Designing a minibinder for a Methylophilus BLUF domain protein

The target is a BLUF domain-containing protein from an unclassified Methylophilus, and the sequence used may be just one domain of it.

Target sequence: MKFVLYTSALDQSKYDPSIVSDIIRHARKQNVKHSITGVLLFDGSTFTQYIEGQADGVDRLMEKILLDERHNRVFIITVGATQTRLYDKWELGYIDLTSQASDPKNIISKKDLNVKAFHKLIDRFVVG

Starting binder: MKLSRDELEELMWQFVSLMRENGVPQETRKRRLKIYRDNLDEMSGEEFKELFEEVMREHEAQQ

The two are predicted to dock like this:
């Protein structure tokens, strides 16, 4: 199986809580279609997402994300292989740091983030 | 130094993302993505970077 860890940005000038809900709902539908599981973390401006699945499904989803104009400022942190799914019970687990921390944007260091640090971070929060 | 296939895939996705952020048209991005994918076993990271820089120079010249 393959995984991808990446970030993307919410357009701050047009923030609306319903937009985030719509993004998550759409991503869950796409993940079901491609047999993808994973988790998404939101800090108030930046999405950090880990997706996992069969290589073809992950590749098709990444193509859609990068070629279609729905996502902004996508930055790839890492791509790799995994033997098993880490988040197999979620089409997309969601963590809203703005509701769980007093300073959500300081919880993630994007410059030093790797897949191990990301998974350790996810373990500290309530997944919805 | 030779990059792993996973590291080349990281560059592939990252360069396509950068093309989009700089306004490179979707048709061009699709063509470049295909070139990267077809060459994951044959090209170096330096060659992937050169392909990206070529697209960016051409794109900037058209501005």
């Amino acid at each position: 199986m393959k995984f991808v860890l990446y970030t993307s940005a919410l357009d701050q000038s047009k923030y609306d809580p319903s937009i985030v809900s719509d993004i998550i709902r759409h991503a869950r539908k796409q993940n079901v279609k491609h047999s993808i599981t994973g988790v998404l973390l939101f800090d108030g401006s930046t999405f950090t997402q880990y997706i996992e699945g069969q290589a073809d499904g992950v590749d098709r989803l990444m193509e859609k994300i990068l070629l279609d104009e729905r996502h902004n400022r996508v930055f790839i942190i890492t791509v790799g292989a995994t033997q098993t799914r880490l988040y197999d019970k979620w089409e997309l687990g969601y963590i809203d740091l703005t509701s769980q921390a007093s300073d959500p944007k300081n919880i993630i260091s994007k410059k030093d983030l790797n897949v191990k640090a990301f998974h350790k971070l996810i373990d500290r929060f309530v997944v919805g | 130094m030779k990059l792993s296939r996973d590291e080349l895939e990281e560059l592939m996705w990252q360069f396509v993302s950068l093309m989009r952020e700089n306004g490179v048209p979707q048709e061009t991005r699709k063509r470049r993505l295909k070139i990267y994918r077809d060459n994951l076993d044959e090209m170096s990271g330096e060659e992937f970077k050169e392909l990206f820089e070529e697209v960016m120079r051409e794109h900037e010249a058209q501005q």

The site spans a target helix bearing Met62, Glu63, Leu66, Leu67 and Asp68, a loop from His71 to Val74, and a strand from Phe75 to Ala81, with Lys2 nearby. The 63-residue binder faces it with two helices.

All structures and binding outcomes here come from computation, not measurement. Each mutant is built on, and compared with, the best binder so far, called the template.

1. Problem: What does Gln14Asn + Val16Leu + Ser17His do in the first helix? Solution: Computed binding holds about level, and the template stays. Asn14 keeps the hydrogen bond to the target's Ile76 backbone, Leu16 reaches target Leu67, and His17 engages target Leu66. Binder Gln26 and Arg29 lose their bonds to the target backbone, perhaps cancelling the gains.

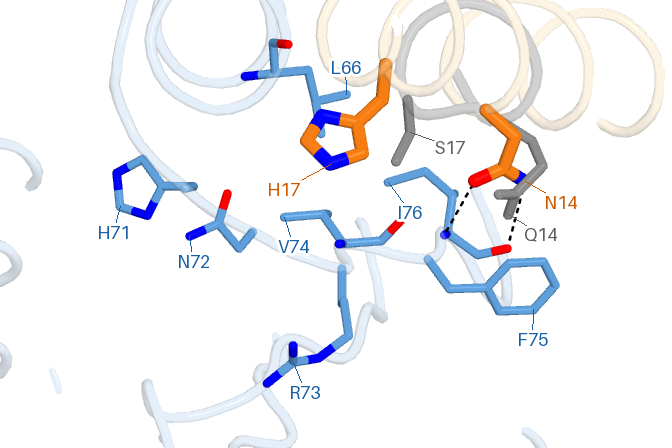
Ser17His and Gln14Asn, with old side chains gray and new ones orange, beside target residues in blue, including Leu66, Val74 and Ile76. Only one of the repeated predictions is pictured each time, with dashes for its possible hydrogen bonds; the discussion ignores those that don't recur across predictions.

2. Problem: How does Leu33Gln fare in the second helix? Solution: Computed binding goes down. Leucine rests against target Glu63 and Leu67, a spot that may suit a polar amide less well. The mutant cannot be placed reliably, so its contacts are unknown.

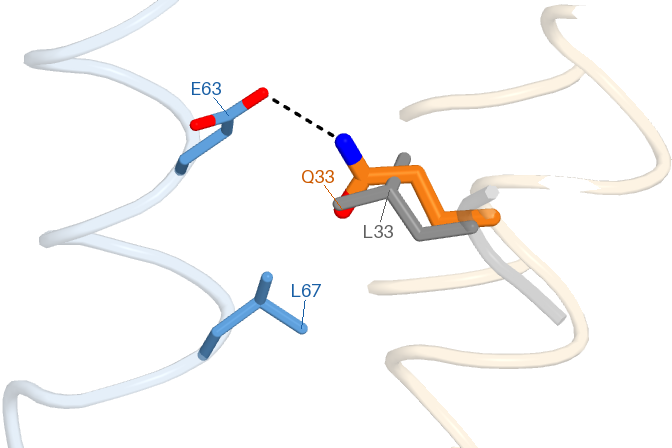
Leu33Gln beside target Glu63 and Leu67.

3. Problem: What about an aromatic ring, Leu33Tyr? Solution: Computed binding drops, and no dependable pose emerges. Tyrosine may be too bulky for the space leucine fills against the target helix.

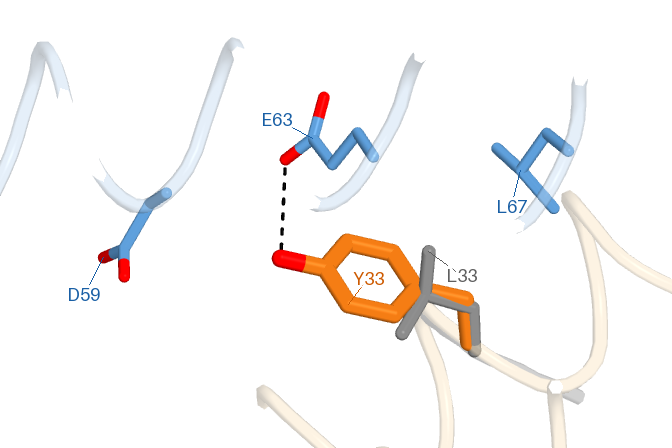
Leu33Tyr with target Asp59, Glu63 and Leu67.

4. Problem: And a smaller side chain, Leu33Val? Solution: Computed binding falls steeply, again without a trustworthy pose. Valine is shorter and less suited to helices, so these substitutions together suggest that leucine's shape matters alongside its hydrophobicity.

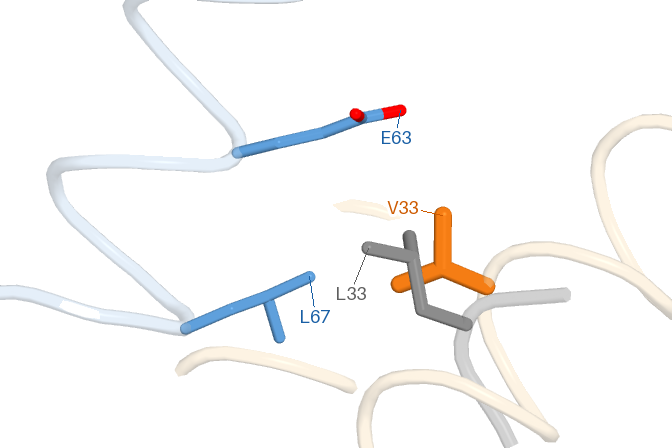
Leu33Val next to target Glu63 and Leu67.

5. Problem: What follows from Trp13Ser + Arg20Asn + Glu21Ser? Solution: Computed binding goes far down. In the template, Trp13 lies on target Met62, Glu63, Leu66 and Ile76, while binder Arg20 and Glu21 bond to backbone in and around the target loop. The shorter replacements probably cannot reach, but their placement is uncertain and no single mutation can be blamed.

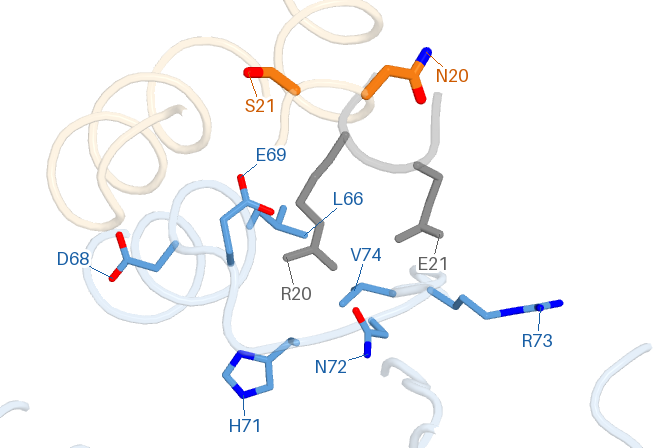
Arg20Asn and Glu21Ser, laid onto the template's pose near target Asp68, His71 and Arg73.

6. Problem: How does Trp13Arg + Arg20Asn + Arg29Val compare? Solution: Computed binding drops sharply, leaving no reliable pose. A charge replaces the ring on a largely hydrophobic patch, and binder Arg29's salt bridge to target Glu69 is removed. Either could contribute, as could losing binder Arg20.

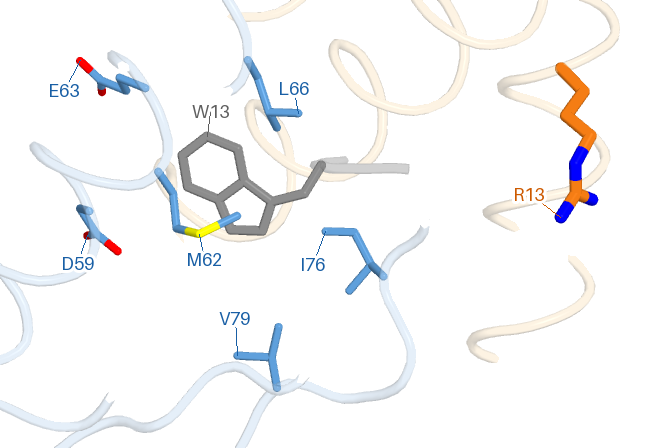
Trp13Arg, laid onto the template's pose among target Met62, Glu63, Leu66 and Ile76.

7. Problem: What happens with Asp6Asn + Gln26Arg + Lys30Arg? Solution: Computed binding goes up, making this the template. Asn6 settles against target Val79, which aspartate only grazed, and binder Glu9 joins it. Both arginines lie on target Leu67, though Gln26's hydrogen bond is gone. Added positive charge may suit the acidic target helix, but the individual effects are unresolved.

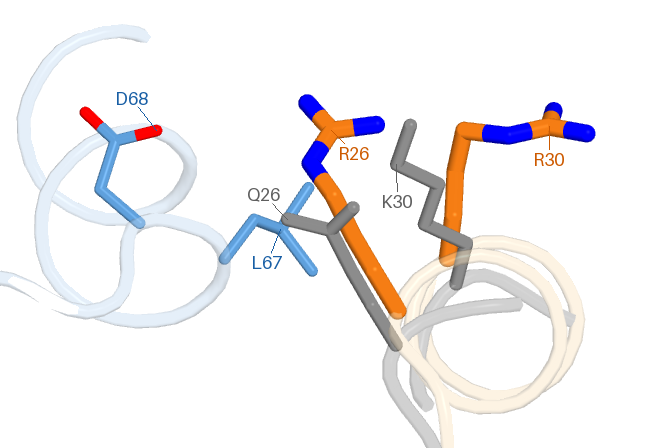
Gln26Arg and Lys30Arg beside target Leu67 and Asp68.

8. Problem: What is the effect of Arg20Pro? Solution: Computed binding plunges. The template's Arg20 bonds to the backbone of target Ile65 and His71. Proline cannot donate those bonds and probably distorts the first helix, although there is no firm pose to confirm this.

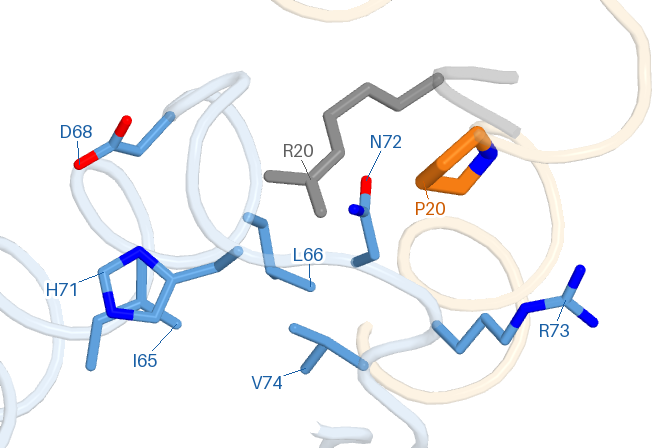
Arg20Pro near target Ile65, Leu66 and His71.

9. Problem: Where does Trp13Val + Glu21Asn + Arg26Val lead? Solution: Computed binding goes down heavily, and the pose is uncertain. The original residues touch the target's hydrophobic patch, Arg73 and Leu67, respectively. Every mutant lacking Trp13 has fared badly, which suggests the ring matters, though it is never changed alone.

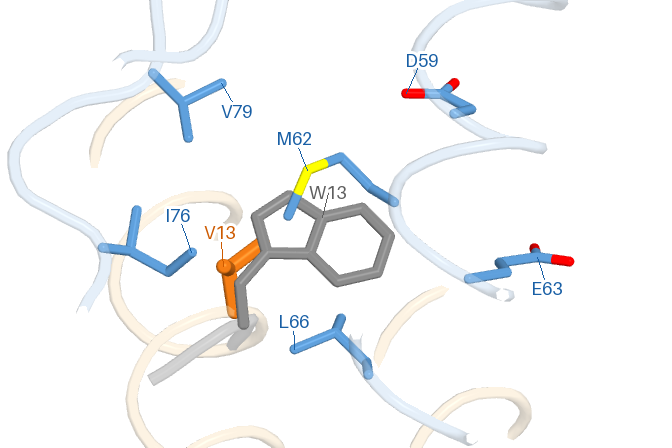
Trp13Val facing target Met62, Leu66 and Ile76.

10. Problem: What does Glu21Asp change? Solution: Computed binding rises, and the mutation joins the template. Aspartate keeps the hydrogen bond to target Arg73's backbone while giving up packing there. Binder Gln14 gains a bond to target Val74's backbone, and binder Arg20 meets target Glu69, so the shorter acid may let the helix seat better.

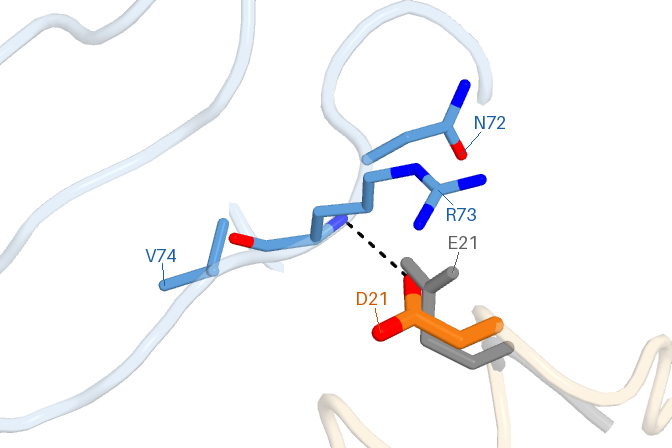
Glu21Asp by target Asn72, Arg73 and Val74.

11. Problem: How does Glu10Trp do against the target strand? Solution: Computed binding goes down a long way. Tryptophan still covers target Ile76, Thr78 and Val79, but bonds to Ile76's backbone instead of Val79's. Binder Asn6 loses its packing and Gln14 its bond to target Val74, suggesting that the ring disturbs its neighbours.

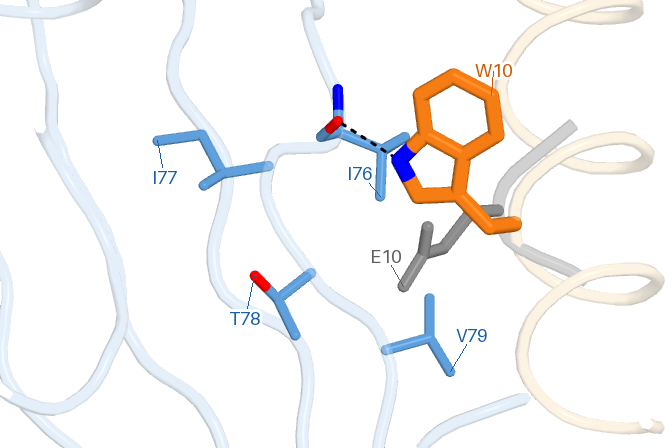
Glu10Trp along target Ile76 to Val79.

12. Problem: What about the combination Glu10Trp + Ser17Phe + Arg26Leu? Solution: Computed binding falls greatly. Phe17 spreads over target Met62, Ile65, Leu66, Val74 and Ile76, and Leu26 meets target Leu67. Yet binder positions 10 and 17 lose their bonds to the backbone of target Val79 and Val74, and the added packing apparently cannot compensate.

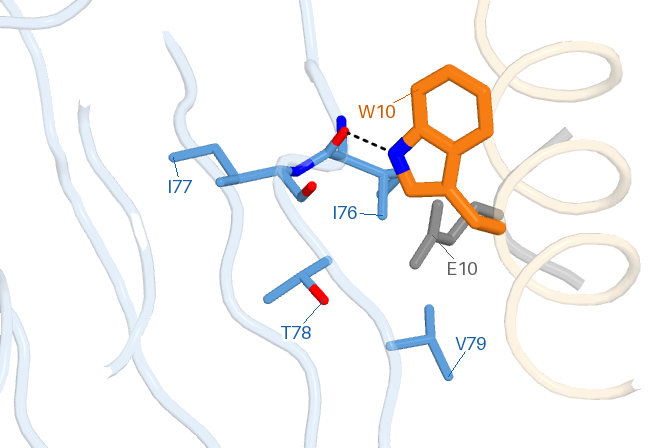
Glu10Trp in the combined mutant, with target Ile76 to Val79.

13. Problem: What comes of Gln14Leu? Solution: Computed binding sinks markedly, with no reliable placement. Glutamine lies against target Phe75 and bonds to the backbone of Val74 and Ile76 on either side. Leucine's side chain cannot form such bonds, a likely cause.

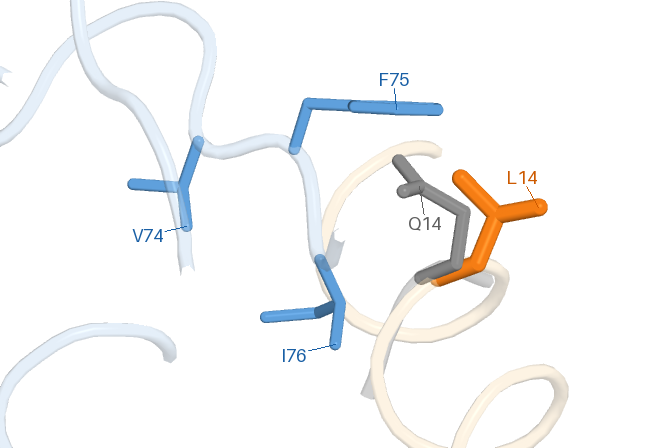
Gln14Leu beside target Val74, Phe75 and Ile76.

14. Problem: Which way does Arg30Met move things? Solution: Computed binding goes down. Both side chains rest on target Leu67, so the contacts do not explain it. Losing positive charge near an acidic helix is one possibility.

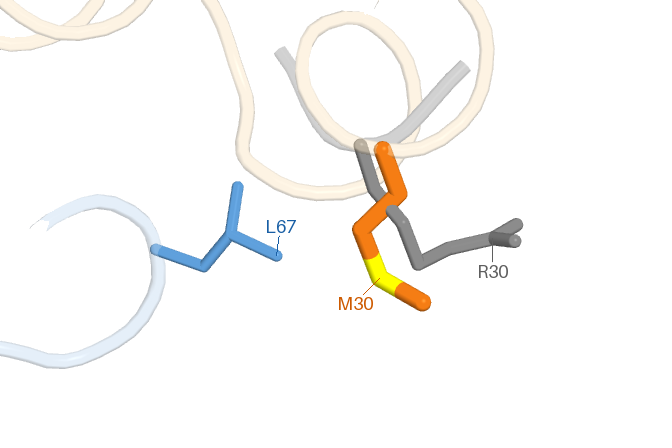
Arg30Met with target Leu67.

15. Problem: How does Asn6Thr turn out? Solution: Computed binding declines. Asparagine sits against target Val79, whereas threonine only brushes it and Gly80, which may loosen this end of the interface.

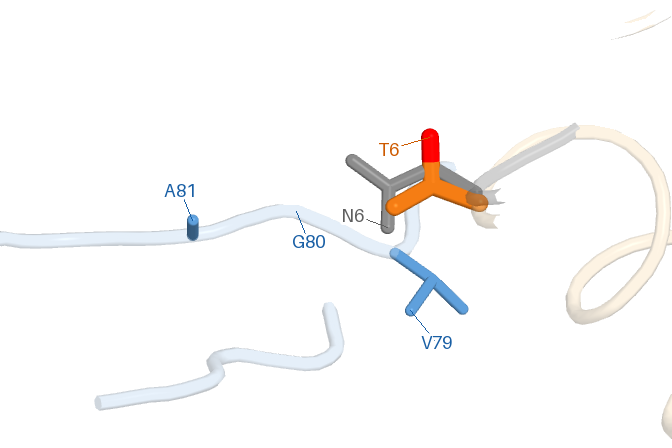
Asn6Thr near target Val79, Gly80 and Ala81.

16. Problem: What results from Arg29Ser? Solution: Computed binding goes up, and this becomes the template. Serine gives up arginine's bond to target Leu66's backbone and scarcely reaches Leu67. Binder Arg20 takes over both contacts, and binder Arg30 gains a salt bridge to target Asp68. The small residue may give these arginines room.

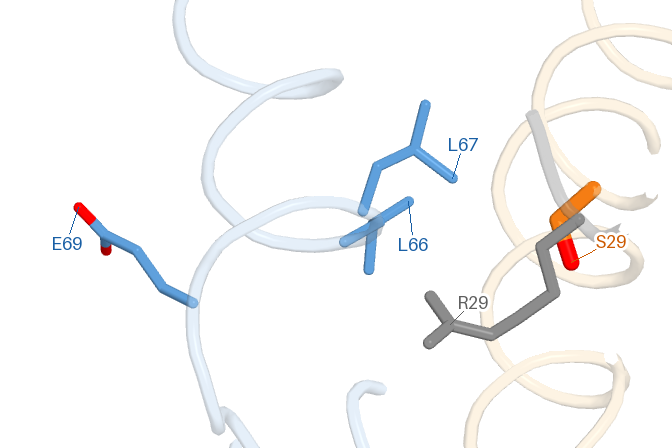
Arg29Ser beside target Leu66, Leu67 and Glu69.

17. Problem: What does Glu9Leu bring? Solution: Computed binding drops steeply. The salt bridge to target Lys2 and the packing on target Val79 disappear, and leucine makes little contact. Binder Glu10 also loses its bond to Val79's backbone, so the charge pair may help align the helix.

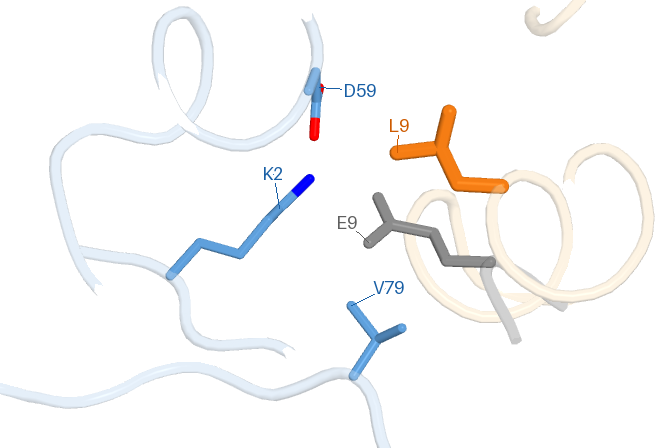
Glu9Leu with target Lys2, Asp59 and Val79.

18. Problem: How does Glu9Ala + Glu10Leu + Ser29Thr perform? Solution: Computed binding goes far down. Leu10 keeps the packing on the target strand and Thr29 reaches target Leu67, but the salt bridge to target Lys2 and the bond to target Val79 are gone. Those polar losses are plausible causes.

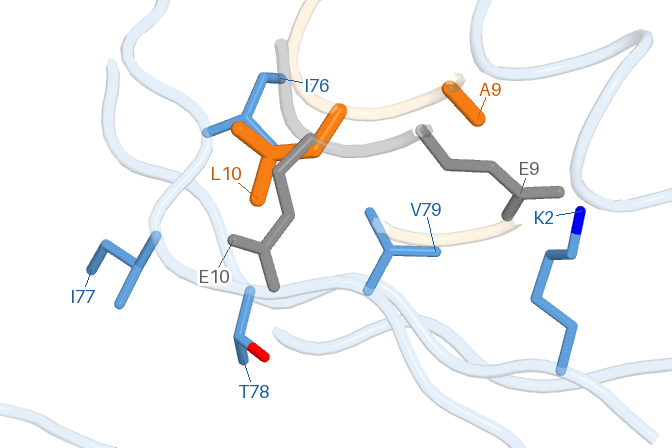
Glu10Leu and Glu9Ala near target Lys2, Ile76, Thr78 and Val79.

19. Problem: What happens with Gln14Ile? Solution: Computed binding falls sharply. Isoleucine touches target Ile76 but makes neither of glutamine's hydrogen bonds. As with leucine, hydrophobic contact seems a poor substitute for an amide here.

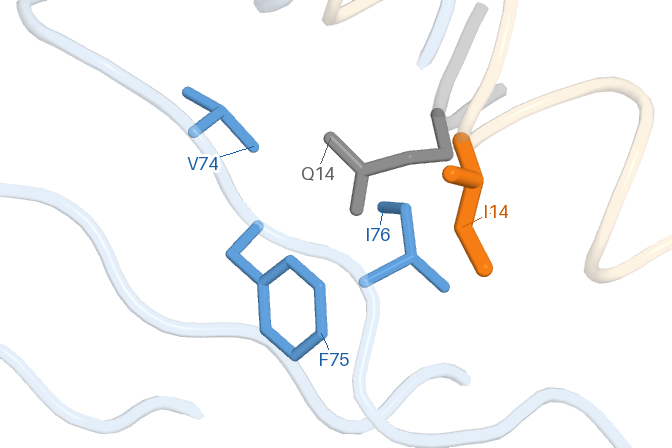
Gln14Ile by target Val74, Phe75 and Ile76.

The best design carries Asp6Asn + Glu21Asp + Gln26Arg + Arg29Ser + Lys30Arg. Its computed binding is far above the starting binder's, and its interface is predicted with confidence.

Final binder: MKLSRNELEELMWQFVSLMRDNGVPRETSRRRLKIYRDNLDEMSGEEFKELFEEVMREHEAQQ

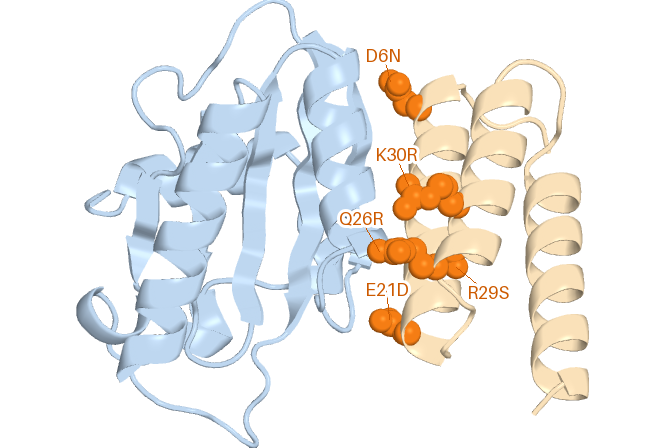
The whole final complex, with the target pale blue, the binder pale orange and side chains that differ from the start as orange spheres.

The predictions favor a first helix that offers hydrogen bonds to the target's exposed backbone: binder Glu10 to target Val79, Gln14 to target Val74 and Ile76, Ser17 to target Val74, Arg20 to target Leu66 and Leu67, and the short Asp21 to target Arg73. They also favor a large ring, Trp13, on the target patch around Met62, Leu66 and Ile76, an acid at position 9 for target Lys2, and Asn6 against target Val79.

On the second helix, the predicted preference is for leucine at 33, a small serine at 29, and arginines at 26, 30 and 37 facing target Glu63 and Asp68. The predictions argue against proline at 20, against changing Leu33 and, less directly, against replacing Trp13. They consistently disfavor hydrophobic replacements for binder Glu9, Glu10 and Gln14, even when the new side chain still lies against the target.